The target is a bacterial NIF system FeS cluster assembly NifU C-terminal domain-containing protein.

Here is its sequence: MSAFDDLLDDLERRLAEVQELDPAARASVFSMLDGVDALHRHALERLGALLGPEGRERLRAGDPAVAWLFEAYAVGVDERAAAEAALEAVRPYLHSHGGDVAVVDAHGGVVRVRLSGACSGCTASTVTLRRGVEEALREGLPGFAAMEVEEDLAPAHPPPGPTLLQIESYVPPAGGSGPPRVP

And here is our starting minibinder: DDDDRIIYKGFFLLYKLRIERYAERNPASGANDEKVRKLRELFEKYWSRGEFTKSAFKEFKREFRSILNDDQ

Nothing here comes from a binding experiment: structures and outcomes alike are computed predictions.

## Step 1: Positions 11 and 14

When binder mutations p.Phe11Thr and p.Leu14Phe are modeled, the stability of the complex is essentially unaffected. The small threonine only grazes target Trp68 and Glu71, where the ring used to rest. Meanwhile, Phe14 keeps the leucine's contacts with target Trp68 and Ala72 and adds Tyr73, and the binder shifts. Loss and gain may cancel, and the starting sequence remains our working design.

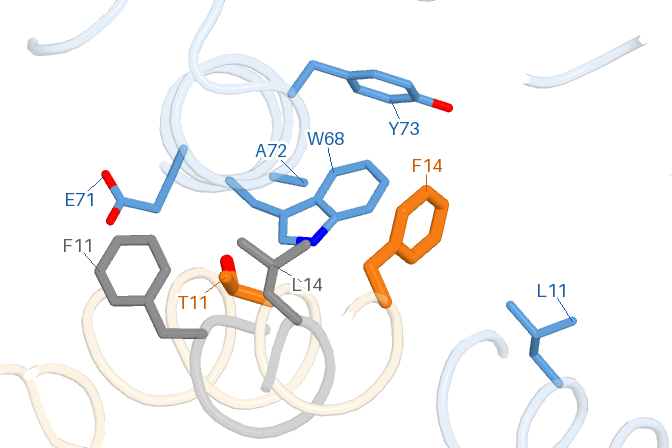
Here are p.Leu14Phe and p.Phe11Thr, old side chains gray and new ones orange, with target Trp68, Glu71, Ala72 and Tyr73 in blue. Dashes in these pictures mark polar contacts in a single prediction; the text follows the consensus of the predictions, so the two can differ.

## Step 2: Positions 11, 13, 15 and 43

The variant with p.Phe11Met, p.Leu13Val, p.Tyr15Asn and p.Phe43Ile is predicted to bind less avidly than the working design. The binder repositions, and Met11 picks up target Ala72, but positions 13 and 43 both stop packing against target Glu12. Binder Tyr15 had little contact to lose. Thinner packing around Glu12 is a plausible cost, and we keep none of these.

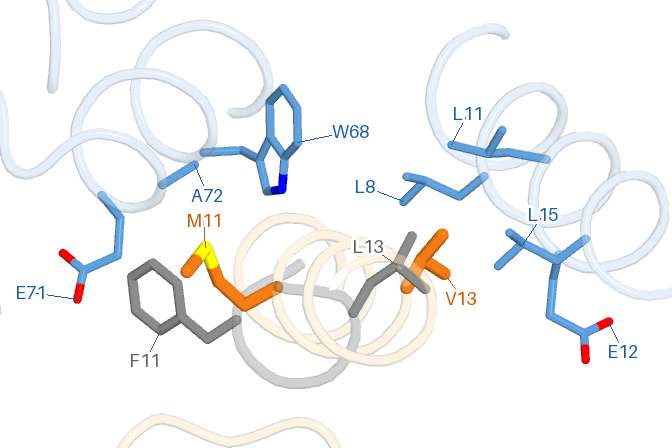
We see p.Leu13Val and p.Phe11Met with target Leu8, Leu11, Glu12, Trp68 and Ala72.

## Step 3: Positions 6 and 20

Together, p.Ile6Leu and p.Glu20Leu are predicted to be favorable for binding. Leu6 retains target Phe4 and Asp5 and reaches Pro64. Leu20 retains target Gln19 and Phe30 and adds Leu15, largely greasy company that should suit a leucine better than a carboxylate. As the binder settles differently, its Lys16 forms a salt bridge with target Glu12. We cannot divide the credit, and both mutations enter the working design.

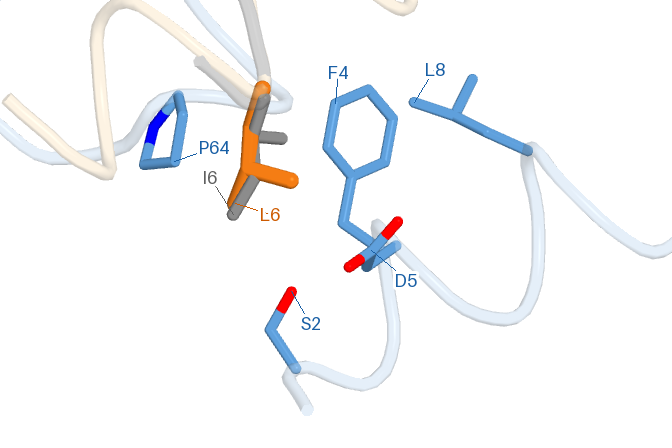
This is p.Ile6Leu beside target Phe4, Asp5 and Pro64.

## Step 4: Positions 7, 9, 44 and 58

The binder bearing p.Ile7Ala, p.Lys9Met, p.Glu44Val and p.Lys58Phe badly underperforms the working design in the prediction. It has no reliable placement, so we reason from the old contacts. Alanine would shrink the packing on target Pro64 and Ala67, and methionine cannot replace the lysine's salt bridges to target Asp5 and Asp9. Those losses may outweigh any relief from removing binder Glu44's negative charge near target Glu12. We discard the set.

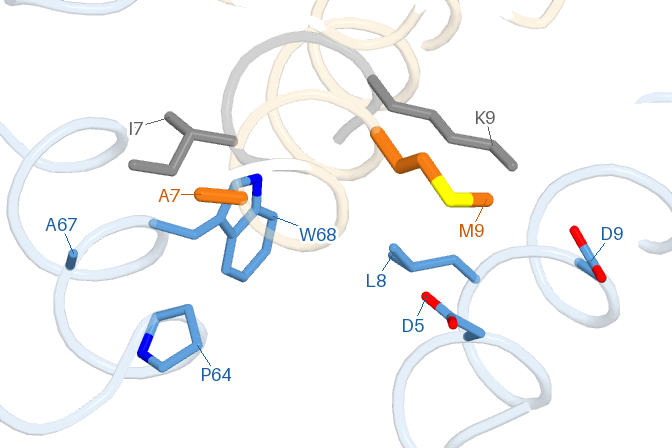
Here p.Lys9Met and p.Ile7Ala appear with target Asp5, Asp9, Pro64 and Ala67.

## Step 5: Positions 13, 24, 25 and 43

When p.Leu13Ile, p.Glu24Ala, p.Arg25Met and p.Phe43Lys are modeled, the complex is severely destabilized. The new contacts are too uncertain to read. In the working design, which stands, Glu24 pairs with target Arg26, while Leu13 and Phe43 lie against target Glu12. Removing that charge pair while reshaping the packing could explain the drop.

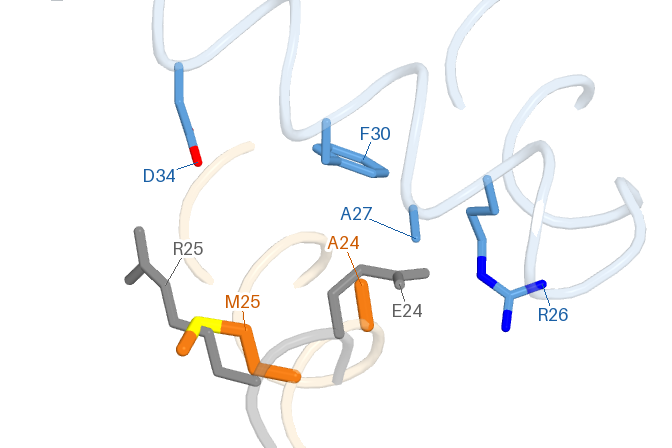
Overlaid on the working design's pose, p.Glu24Ala and p.Arg25Met appear with target Arg26, Phe30 and Asp34.

## Step 6: Positions 11, 14, 17 and 40

The variant with p.Phe11Leu, p.Leu14Arg, p.Leu17Ile and p.Arg40Leu is expected to bind more avidly than the working design. Leu11 adds target Ala72 to its contacts with Trp68 and Glu71. Arg14 is long enough to preserve packing on target Trp68 and Ala72 while forming a salt bridge to Asp37, albeit near the target's positive Arg41. Positions 17 and 40 keep their neighbors. Elsewhere, binder Ile7 gains target Trp68, and binder Arg25 pairs with target Asp34. Packing and charge may both help, and we carry all four mutations forward.

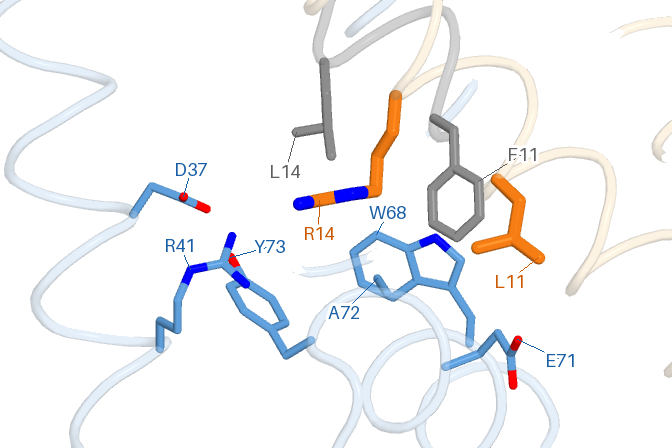
We see p.Leu14Arg and p.Phe11Leu with target Asp37, Arg41, Trp68 and Ala72.

## Step 7: Positions 11 and 68

The pair p.Leu11Tyr and p.Leu68Tyr is computed to be unfavorable for binding. Tyr11 still meets target Trp68 and Glu71 but gives up Ala72, and binder position 68 loses a faint touch on target Glu135. Perhaps leucine fits position 11 better than a ring does, though neither mutation is tested alone. Both leucines stay.

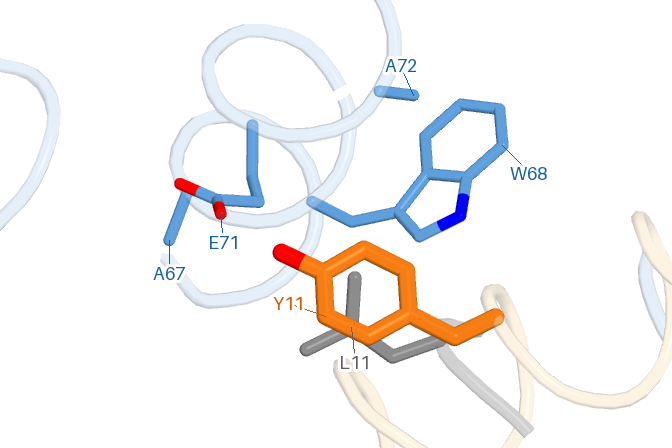
This is p.Leu11Tyr beside target Trp68, Glu71 and Ala72.

## Step 8: Positions 5, 6, 20 and 21

The binder bearing p.Arg5Asn, p.Leu6Met, p.Leu20Asn and p.Arg21Gln is predicted to underperform the working design. It shifts, and positions 5 and 6 both let go of target Asp5. Asn20 hydrogen-bonds to target Gln19 but loses Leu15. Gln21 leaves target Phe30 and holds Asp34 by a hydrogen bond in place of a salt bridge. Neutral amides seem a poor exchange for charge and packing here, so we drop the set.

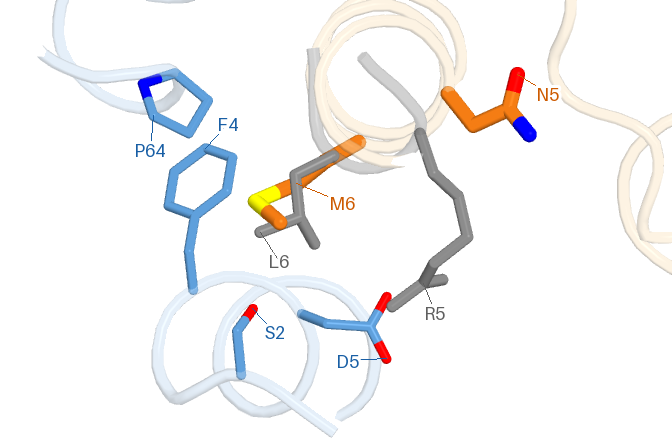
Here p.Leu6Met and p.Arg5Asn appear with target Phe4, Asp5 and Pro64.

## Step 9: Positions 3 and 7

When p.Asp3Asn and p.Ile7Phe are modeled, the complex is about as stable as before. Asn3 rests on target Pro64, as the aspartate did. Phe7 keeps target Ala67 and Trp68 and exchanges Pro64 for Glu71, apparently an even trade. Binder Arg21 also pairs with target Asp37, without evident benefit. The working design is unchanged.

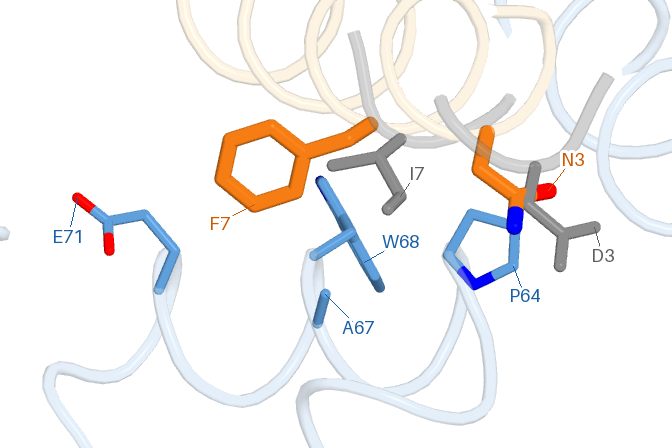
We see p.Ile7Phe and p.Asp3Asn with target Pro64, Ala67, Trp68 and Glu71.

## Step 10: Positions 7 and 27

The variant with p.Ile7Phe and p.Pro27Arg is expected to bind about as well as the working design. Phe7 makes the same trade. From a binder loop, Arg27 reaches target Pro23 but approaches the positive Arg26, so repulsion may offset the added packing. Binder Arg21 gains target Asp37, while binder Arg25 loses target Asp34. We adopt neither mutation.

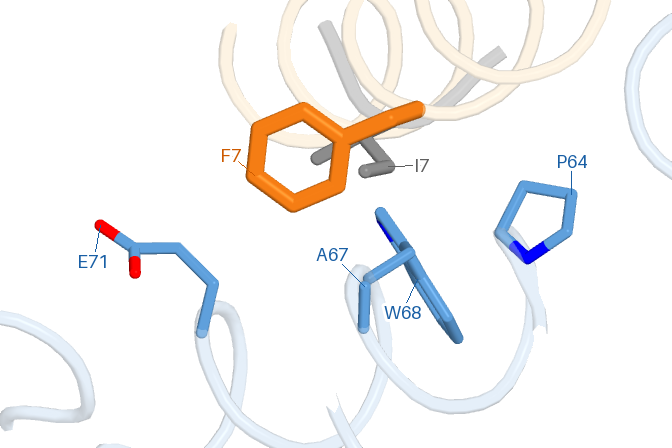
This is p.Ile7Phe among target Pro64, Ala67, Trp68 and Glu71.

## Step 11: Positions 7 and 14

Together, p.Ile7Val and p.Arg14Ile are predicted to be neutral for binding. The shorter Val7 loses target Ala67. Ile14 still lies against target Trp68 and Ala72, shedding both the attraction to Asp37 and the repulsion from Arg41. That suggests the charge at position 14 brings little net advantage. We stay with the working design.

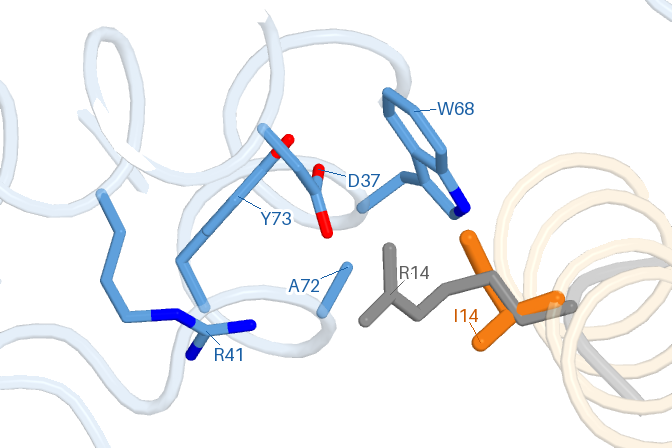
Here p.Arg14Ile appears with target Asp37, Arg41, Trp68 and Ala72.

## Step 12: Positions 17, 25, 43 and 64

The binder bearing p.Ile17Val, p.Arg25His, p.Phe43Trp and p.Phe64His performs like the working design in the prediction. Val17 and Trp43 maintain packing on target Leu15 and Glu12, respectively, and His64 has no lasting target contact. His25 forfeits the salt bridge to target Asp34. As the binder moves, however, its Arg14 and Lys16 hydrogen-bond to target Tyr73 and Gln19, possibly compensating. Nothing carries forward.

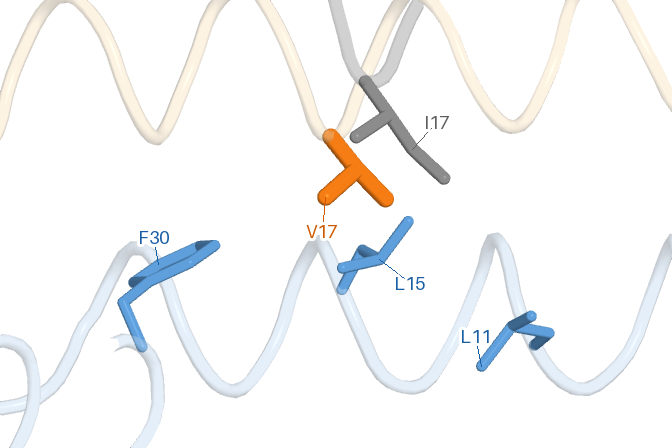
We see p.Ile17Val with target Leu11, Leu15 and Phe30.

## Step 13: Positions 3, 7, 34 and 56

When p.Asp3Asn, p.Ile7Phe, p.Glu34Gly and p.Ala56Ser are modeled, the stability of the complex hardly changes. Asn3 and Phe7 behave as in step 9, and binder positions 34 and 56 stay off the interface. The link from binder Arg25 to target Asp34 disappears again, suggesting it is dispensable. We keep the working design.

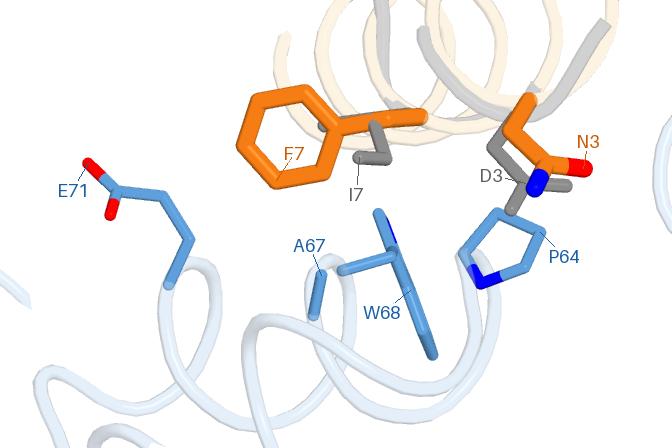
These are p.Ile7Phe and p.Asp3Asn beside target Pro64, Ala67, Trp68 and Glu71.

## Step 14: Positions 24, 25, 40 and 64

The variant with p.Glu24Tyr, p.Arg25His, p.Leu40Asn and p.Phe64Thr is predicted to bind about as avidly as the working design. Salt bridges to target Arg26, Asp34 and Glu12 vanish. In return, Tyr24 and Asn40 hydrogen-bond to target Gln19, the tyrosine still covers target Arg26 and Phe30, and His25 settles against target Ala27 and Phe30. Such contacts can apparently stand in for charge pairs, but the working design remains.

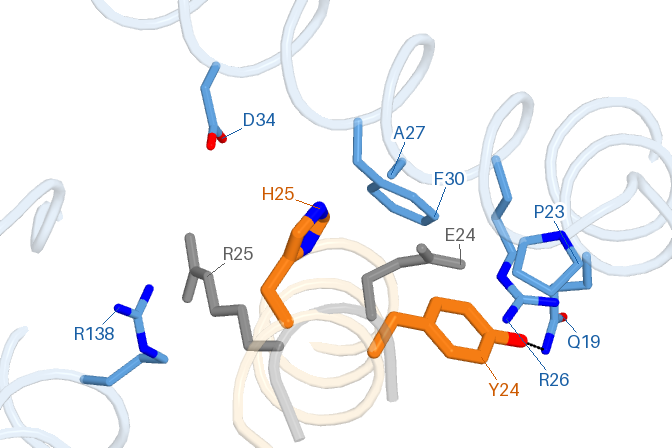
Here p.Glu24Tyr and p.Arg25His appear with target Gln19, Arg26, Ala27, Phe30 and Asp34.

## Step 15: Positions 6, 9, 14 and 16

The combination of p.Leu6Tyr, p.Lys9Pro, p.Arg14Phe and p.Lys16Leu is computed to be strongly unfavorable for binding. No trustworthy arrangement emerges. The mutations remove the positive partners of target Asp9, Asp37 and Glu12, and proline, lacking a backbone amide hydrogen, probably disturbs the binder's main contact helix. We cannot separate these effects, and we reject the set.

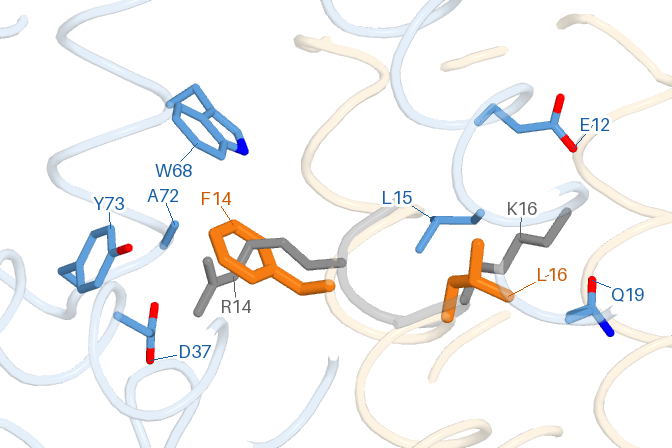
Overlaid on the working design's pose, p.Arg14Phe and p.Lys16Leu appear with target Glu12, Leu15, Asp37 and Trp68.

## Step 16: Positions 3 and 7

The binder bearing p.Asp3Asn and p.Ile7Tyr is predicted to perform like the working design. Asn3 stays on target Pro64, while Tyr7, like phenylalanine, leaves that proline for target Glu71 and retains Ala67 and Trp68. There seems to be room for a ring but no reward, so we keep neither mutation.

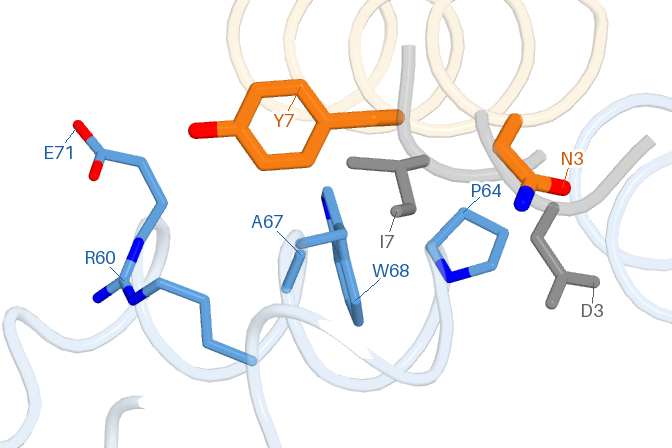
We see p.Ile7Tyr and p.Asp3Asn with target Pro64, Ala67, Trp68 and Glu71.

## Step 17: Positions 6, 7, 9 and 65

When p.Leu6Ala, p.Ile7Leu, p.Lys9Ser and p.Arg65Leu are modeled, the complex is destabilized. Ser9 cannot sustain the salt bridges to target Asp5 and Asp9, and in the shifted binder, Ala6 and Arg5 also lose Asp5. Leu7 comes off target Pro64, and Leu65 off target Glu139. A looser hold on the acidic patch is a likely contributor, and we set these aside.

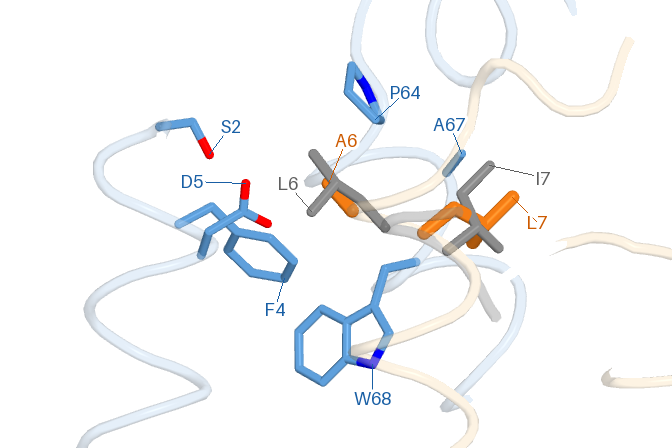
These are p.Leu6Ala and p.Ile7Leu beside target Phe4, Asp5, Pro64 and Trp68.

## What this target wants

Our best design is the one from step 6, predicted to improve on the start and modeled with a confident interface. It carries p.Ile6Leu, p.Phe11Leu, p.Leu14Arg, p.Leu17Ile, p.Glu20Leu and p.Arg40Leu.

Here is its sequence: DDDDRLIYKGLFLRYKIRILRYAERNPASGANDEKVRKLLELFEKYWSRGEFTKSAFKEFKREFRSILNDDQ

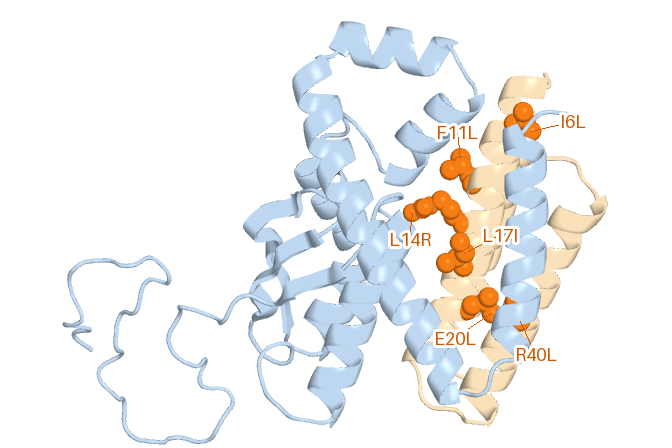
The whole final complex has the target in pale blue, the binder in pale orange, and side chains changed from the start as orange spheres.

The predictions favor a first helix that combines hydrophobic packing with complementary charges. For packing, they favor leucine at binder position 6 against target Phe4 and Pro64, at 11 against Trp68 and Ala72, at 13 against Leu8 and Leu11, and at 20 against Leu15 and Phe30. An aromatic residue at binder position 43 covers target Glu12.

For charge, they favor binder Arg5 and Lys9 facing the target's Asp5 and Asp9 patch, binder Lys16 facing target Glu12, and binder Arg21 facing target Asp34. There is latitude at binder position 7, from valine to aromatic rings, at 14, for arginine or isoleucine, and at 24, for glutamate or tyrosine.

Because the mutations come in groups, the cautions are inferences. Every variant that replaces binder Lys9 or Leu13 fares worse. The predictions also argue against proline within the contact helix, and against trading its leucines and charged anchors for small or neutral polar side chains.